# A nanobody against a Cyanobium usitatum HTH domain-containing protein

The binder covers a surface formed by a helix near the target's N terminus, its C-terminal helix and neighbouring loops. The target is an HTH domain-containing protein from Cyanobium usitatum, possibly one domain of it.

Target sequence: MDFRKLCSALRLLETQGGDARIADAQIIALLMERGPQTYEQLCSHLALSNSAVSRTVQRLSAINRKGKPGFGLVAVERDPREGRRYLALLSQRGRVFLDGIEAS

Starting nanobody: QVQLQESGGGLVQPGGSLRLSCAASGSNLNFDLMGWYRQAPGKQREQVATIFSTGGTNYADSVKGRFTISRDNAKNTVYLQMNSLKPEDTAVYYCNAKRASVYGGSTESWGQGTQVTVSS

The two are predicted to dock like this:
């Protein structure tokens, strides 16, 4: 994992003002580095359980598992290549905030 | 429909200060990100400073410690305090505001720009 991506992920989480967890930064950094990922890929790359990945993706999305607002930095979309699988990716909102913290 | 109006630019000597203002008007003024960009003649536009709806800020390395971005949510206005100005800060300064949703598209608004000239 690229150290610069991890630092950017932490800064992105800071823009949201909530309590960030280690898995939040790991998933965001991986999505920044590799683009859209299936839940299986996230588990494999980060050595996380399916439940840990699912909970973290929900926290990072628009609505968490309790139906409350999440961070809104990650979206879940259907995999156009493999029909019944879903991909986690940086949301449009996440990209706007990321653009705001990266000099261009 | 959003309109951004910059003010506060002008001519100043090196070492001087200016305060830029950007007032937002129209509807749907709950932006996720507002900021200042600048473009010098013959150069690409660059990010100067940004402020997030959540309160955080970010600065280009060239202006850190000299410039401060702030916002007044009641007035829908963002400010750029520019201290210790240098000739290299000469540019047209543009205000920018962005909204985006998790699954929807994003919208972006730009001001018309205000000239800042730093010359001896």

All structures and binding changes here are a model's predictions, not observations. Numbering runs sequentially along each chain, without an antibody scheme. Each candidate makes replacements in the working design, the best binder so far, and is compared with it.

## The CDR loops across the two helices

The first candidate combines D32L and V102I. Binder Asp32, in CDR1, forms a salt bridge with target Arg93 and rests against Phe97, while Val102, in CDR3, contacts target Ala62, Gly72, Ala75 and Ser91. Against the target, this variant is predicted to perform far worse than the starting design. No reliable pose emerges. Losing the acidic side chain may be responsible, but the two changes cannot be separated here.

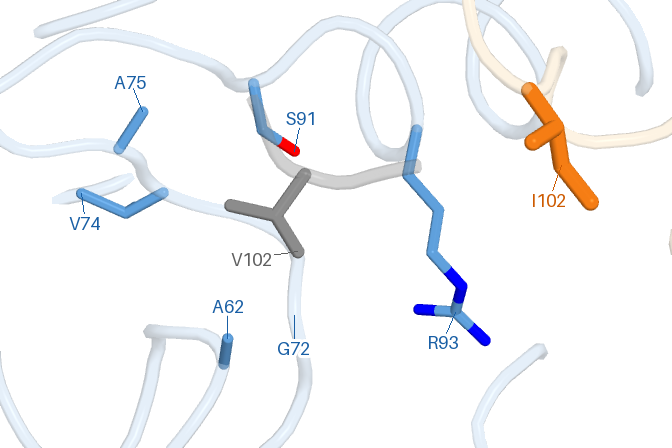
V102I overlaid on the earlier pose near target Ala62, Gly72 and Arg93, with the old side chain gray, the new one orange and target residues blue. Each close-up shows one of several predicted models, with close polar atoms joined by dashes; the discussion ignores those that don't recur across predictions.

G56V and N58S both lie in CDR2. Gly56 has no stable contact, while Asn58 hydrogen-bonds to target Arg11 and the backbone of Gly100 and Ile101. With this pair, the modelled association seems to improve, and it becomes the working design. Val56 lies against target Glu14 and Thr15, Ser58 only grazes its neighbours, and binder Gln47 and Thr57 gain hydrogen bonds. The added packing plausibly helps offset lost contacts, including the Asp32 salt bridge, though neither replacement is tested alone.

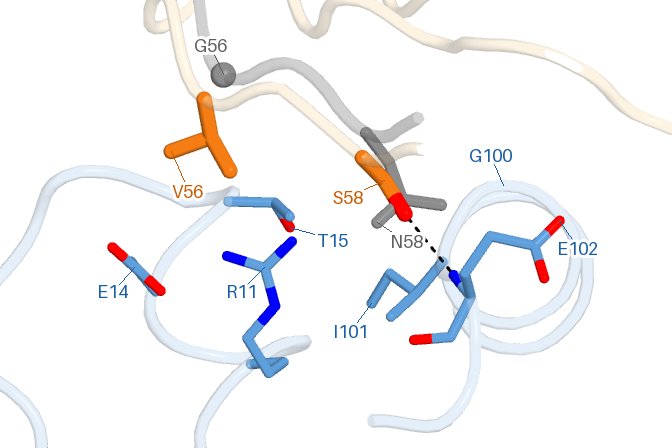
G56V and N58S beside target Arg11, Glu14, Thr15 and Ile101.

Y103R replaces a CDR3 tyrosine that has no lasting target contact at this stage. In this variant, the predicted bond with the target is about as strong as in the working design, which is retained. Arginine finds no partner either, which probably explains the indifference.

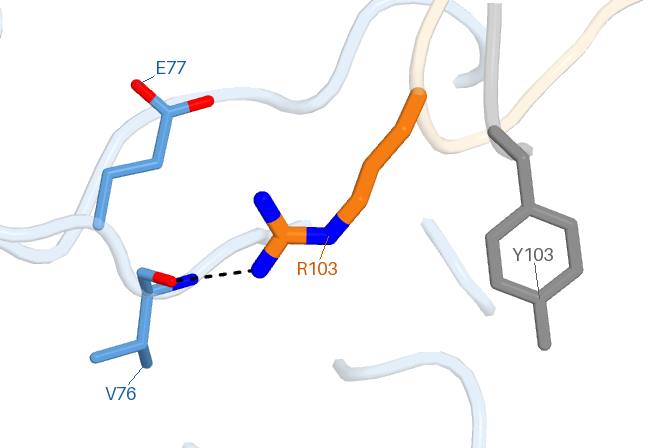
Y103R near target Val76 and Glu77, with the old binder overlaid on the new pose.

D32M replaces the CDR1 aspartate, which now only leans on target Phe97. The resulting binder is predicted to hold the target far more loosely. The model cannot place it with confidence, and one lost packing contact hardly explains so large an effect.

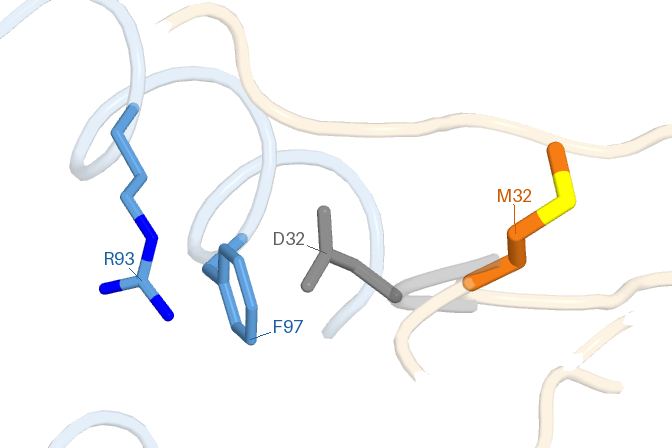
D32M overlaid on the earlier pose beside target Arg93 and Phe97.

D32S, Y103V and S106N come together. Asp32 touches target Phe97, Tyr103 has no regular partner, and Ser106 brushes target Gln92 and Val96. Introducing all three is expected to lower binding sharply. Again there is no dependable pose. Position 32 is a suspect, given the methionine result, but the other replacements may contribute.

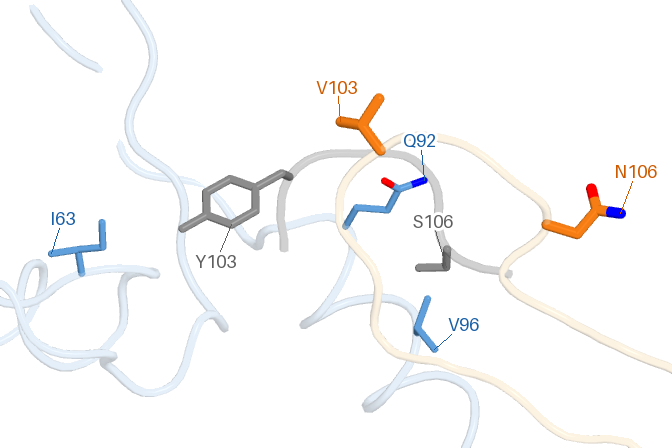
S106N and Y103V overlaid on the earlier pose near target Ile63, Gln92 and Val96.

V56F and Y59F return to CDR2, where Val56 contacts target Glu14 and Thr15 and Tyr59 makes no steady contact. Compared with the working design, the pair is predicted to reduce affinity. Phe56 reaches the same residues and Phe59 stays unengaged, but binder Thr57 loses its backbone hydrogen bond to target Arg11. The larger ring at 56 may displace that neighbouring backbone.

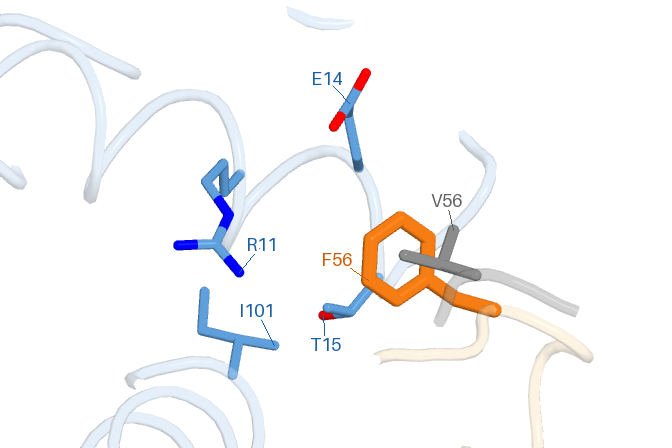
V56F beside target Arg11, Glu14, Thr15 and Ile101.

## CDR3 and CDR1 along the C-terminal helix

A100V enlarges a CDR3 alanine that sits against target Arg93, Val96 and Phe97. Against the target, the variant is predicted to perform better than the working design, and takes its place. Val100 keeps all three contacts and adds a backbone hydrogen bond to Arg93. Its two extra methyl groups probably fill this largely hydrophobic patch more completely.

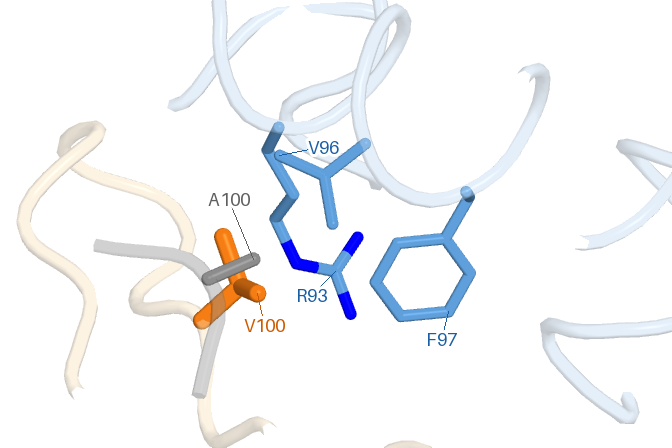
A100V against target Arg93, Val96 and Phe97.

V102Y replaces a valine that now contacts only target Arg93. With tyrosine here, the modelled association seems to hold, and valine stays. The ring also reaches target Ala62 and Gly72, and the residue hydrogen-bonds to the Gly70 backbone. Meanwhile, binder Val100 loses its hydrogen bond and Tyr103 its contact with target Ile63, so gains and losses may cancel.

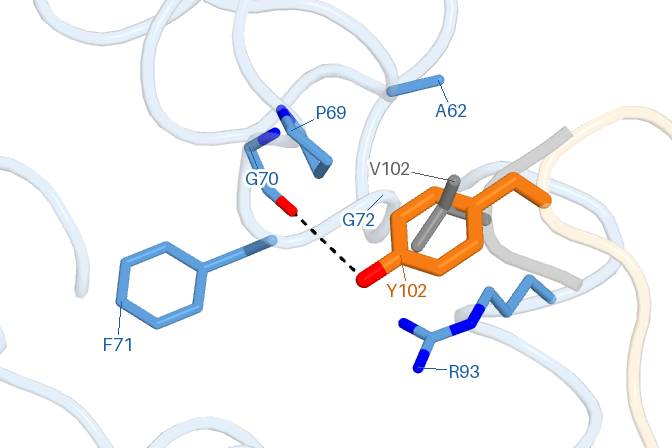
V102Y among target Ala62, Gly70, Gly72 and Arg93.

G104H adds a side chain to a CDR3 glycine whose backbone hydrogen-bonds to target Gln92. In this variant, the computed bond with the target is weaker than in the working design. His104 has no stable contact, and the Val100 hydrogen bond also disappears. Glycine may allow a loop shape that other residues adopt less easily.

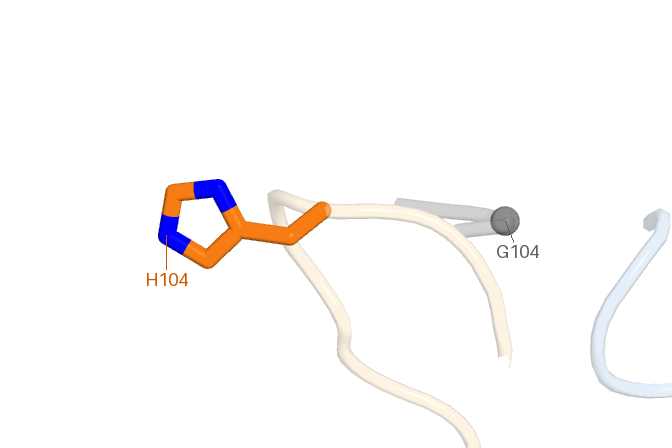
G104H with the old binder overlaid on the new pose and no target residue close enough to draw.

D32A trims the aspartate beside target Phe97 to a methyl group. This binder is predicted to grip the target far more loosely, with no trustworthy pose. Since both alanine and methionine are costly, excess bulk cannot be the whole explanation. Aspartate may shape CDR1 or complement the charge of nearby target Arg93, although the contacts establish neither.

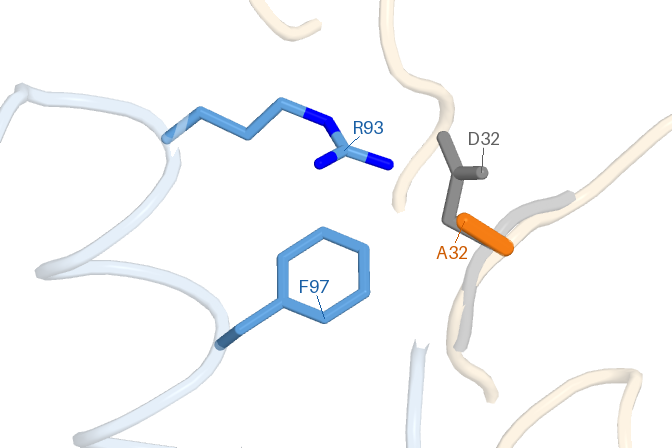
D32A overlaid on the earlier pose near target Arg93 and Phe97.

T50S and G104A alter a threonine resting on target Gly100 and the glycine bonded to target Gln92. Introducing them is expected to lower binding greatly. Ser50 hydrogen-bonds to the Gly100 backbone, but Ala104 loses the Gln92 bond, and binder residues 100, 102 and 103 each lose an interaction. This fits a need for glycine at 104, without excluding a cost from T50S.

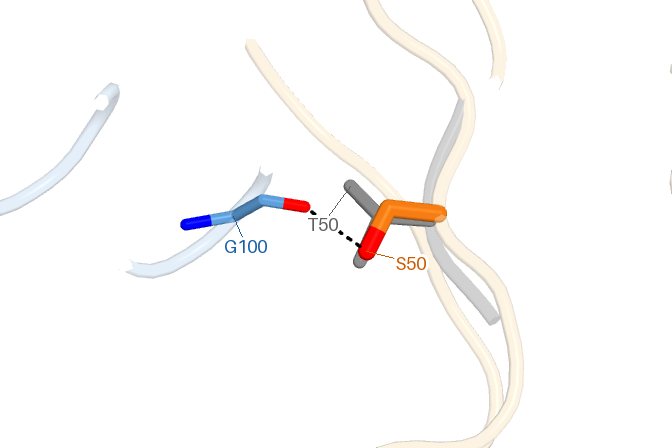
T50S next to target Gly100.

## The edges of CDR2 and the tip of CDR3

S58N and Y103R change a serine that contacts target Ile101 and bonds to its backbone, and a tyrosine now lying against target Ala62 and Ile63. Compared with the working design, they are predicted to reduce affinity. Asn58 adds a hydrogen bond to target Arg11, but Arg103 makes no steady contact. Y103R was neutral earlier, so it may matter more now that tyrosine has packing to lose; asparagine could also contribute.

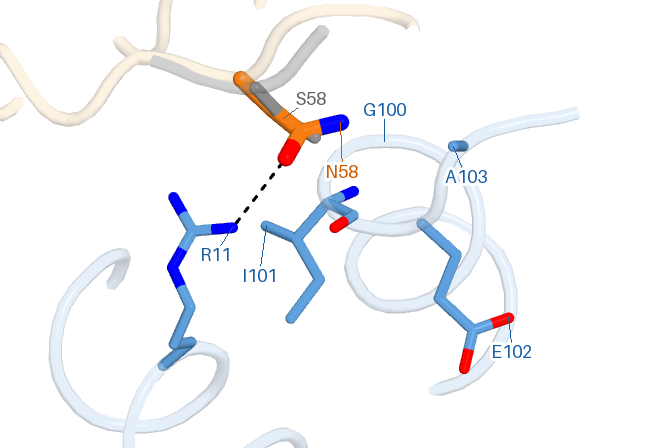
S58N near target Arg11, Gly100 and Ile101.

V56Q and S58R replace the valine on target Glu14 and Thr15 and the serine on Ile101. Against the target, this candidate is predicted to perform far worse than the working design. Its pose is unresolved. Two longer polar side chains might crowd this edge, and arginine could repel target Arg11.

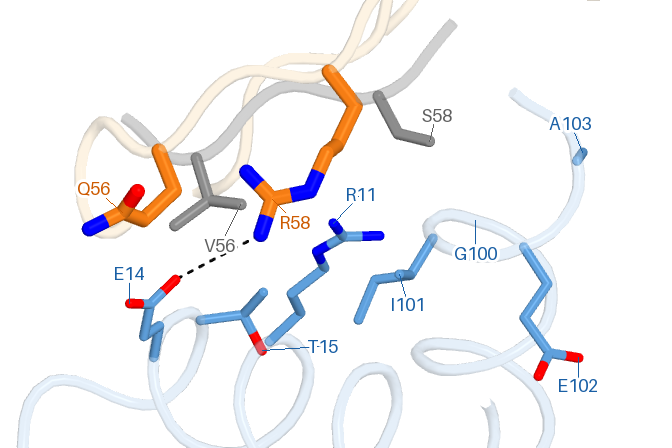
V56Q and S58R near target Arg11, Glu14, Thr15 and Ile101.

Y59H, S101D and V102I are combined. Tyr59 grazes target Ala103, Ser101 grazes target Arg93, and Val102 packs against that arginine. With these three, the modelled association seems to improve, and all are carried forward. His59 and Asp101 remain marginal, while Ile102 also reaches target Ala62 and Gly72. That fuller packing, or an acid near Arg93, may outweigh the loss of the Val100 hydrogen bond and Tyr103's contact with target Ile63, but no replacement is isolated.

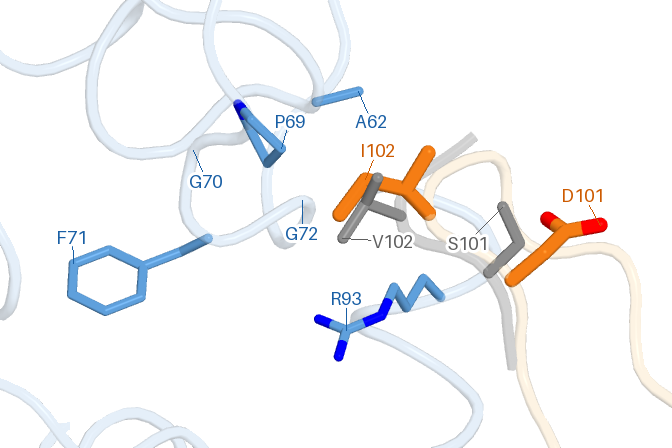
V102I and S101D near target Ala62, Gly72 and Arg93.

## The central contacts and their surroundings

D32T, F52Y and I102F span all three CDRs. Asp32 touches target Phe97, Phe52 nestles among target Thr15, Phe97, Gly100 and Ile101, and Ile102 contacts target Ala62, Gly72 and Arg93. In this variant, the predicted bond with the target is much weaker. Thr32 keeps its contact and Tyr52 adds hydrogen bonds to the target backbone, while Phe102 trades Gly72 and Arg93 for Pro69. Losing Asp32 is a plausible cause, though either ring change could share responsibility.

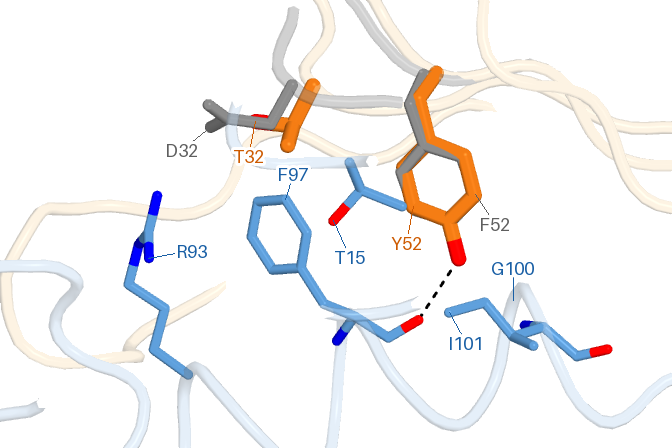
F52Y and D32T beside target Thr15, Arg93, Phe97 and Ile101.

F52L alone replaces the ring that bridges the two target helices. This binder is predicted to bind far more loosely. Leucine retains target Phe97 and Gly100 but misses Thr15 and Ile101, and binder Gln47 and Thr54 each lose a hydrogen bond. The broad ring apparently spans a gap that leucine cannot.

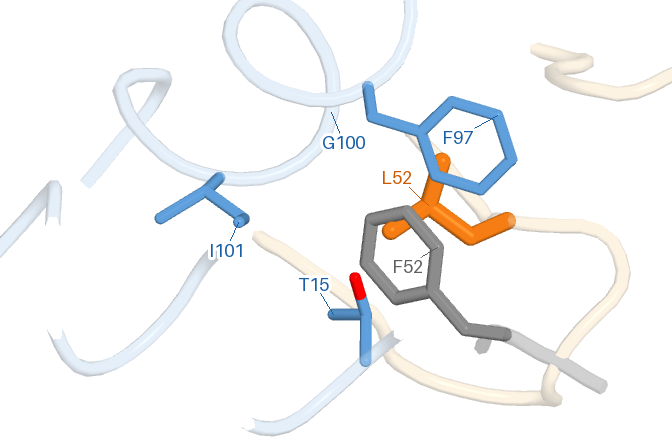
F52L among target Thr15, Phe97, Gly100 and Ile101.

T54F, D101T and I102V come next. Thr54 contacts target Thr15 and Gln16 and bonds to the Thr15 backbone, Asp101 brushes target Arg93, and Ile102 meets target Ala62, Gly72 and Arg93. Introducing the trio is expected to lower binding steeply. The pose shifts, with Phe54 against target Leu12, Thr15 and Phe97, and Val102 keeping only Gly72. The Asp32 salt bridge returns, but binder Gln47 and Thr50 lose their hydrogen bonds to the C-terminal helix. The bulky Phe54 may pry the binder out of position.

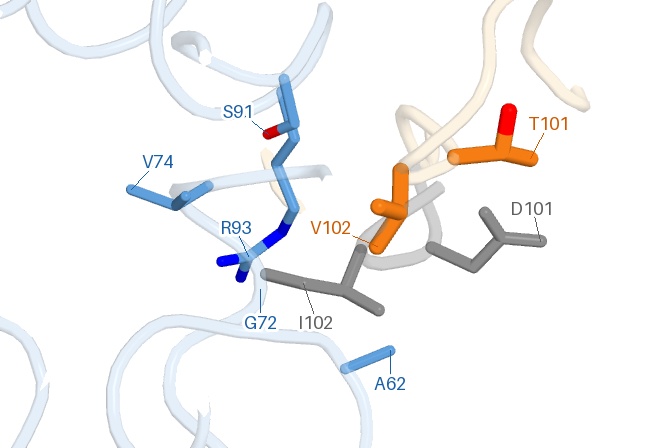
I102V and D101T near target Ala62, Gly72 and Arg93, with the old binder overlaid on the new pose.

I102E puts an acid in place of the isoleucine on target Ala62, Gly72 and Arg93. Compared with the working design, it is predicted to reduce affinity. Glutamate only skims Ala62 and Arg93, forming no salt bridge, and binder Tyr103 loses Ala62. This site seems to reward packing more than opposite charge.

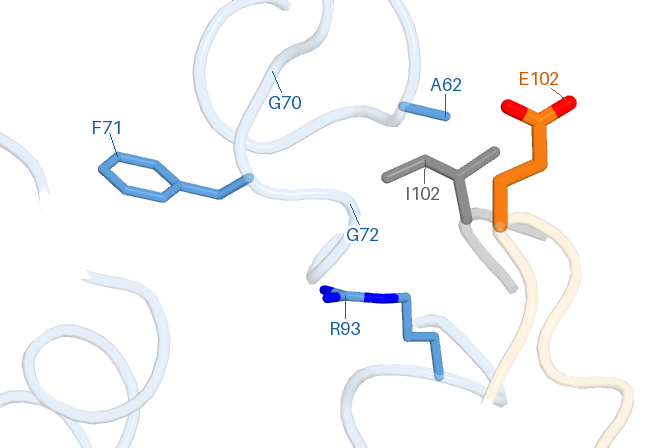
I102E near target Ala62, Gly72 and Arg93.

S58F and I102V replace the serine bonded to the target Ile101 backbone and that same isoleucine. Against the target, the pair is predicted to perform worse than the working design. Phe58 touches Ile101 without the hydrogen bond, Val102 contacts only target Ala62, and binder Gln47 and Thr57 each lose a hydrogen bond. Crowding at 58 and thinner packing at 102 could both contribute.

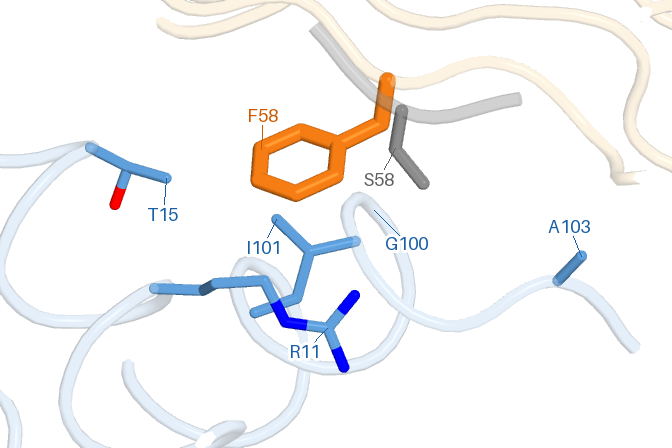
S58F near target Arg11, Thr15, Gly100 and Ile101.

## The complete interface

The best design carries G56V, N58S, Y59H, A100V, S101D and V102I. It is predicted to bind far better than the start, with a confidently modelled interface.

Final sequence: QVQLQESGGGLVQPGGSLRLSCAASGSNLNFDLMGWYRQAPGKQREQVATIFSTGVTSHADSVKGRFTISRDNAKNTVYLQMNSLKPEDTAVYYCNAKRVDIYGGSTESWGQGTQVTVSS

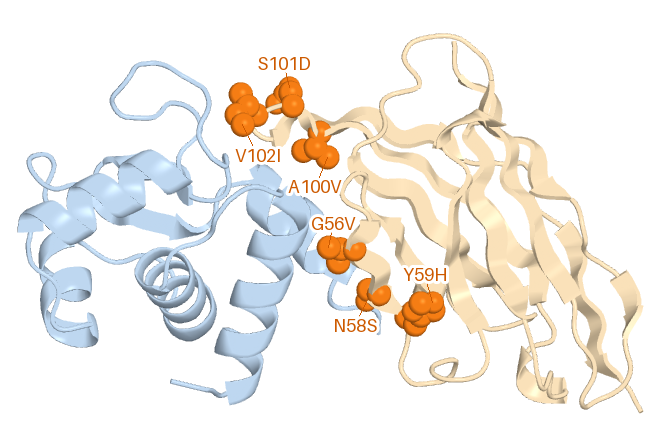
The final complex, with the target pale blue, the binder pale orange and side chains that differ from the start as orange spheres.

The predictions favor phenylalanine at binder position 52, bridging target Thr15 and the C-terminal helix, and valine at 100, against target Arg93, Val96 and Phe97. Compact hydrophobic side chains also suit the edges: Val56 on target Glu14 and Thr15, and Ile102 on target Ala62, Gly72 and Arg93, although both arrived with other replacements. Around these, binder Gln47, Thr50, Thr54 and Ser58 hydrogen-bond to the target backbone, and the Thr57 backbone bonds to target Arg11.

They also favor keeping Asp32 and Gly104, whose value the final contacts do not fully explain. They disfavor leucine at 52, glutamate at 102 and, on evidence from combined replacements, large side chains at 54, 56 and 58. An added hydrogen bond or salt bridge does not ensure better predicted binding when the surrounding fit suffers.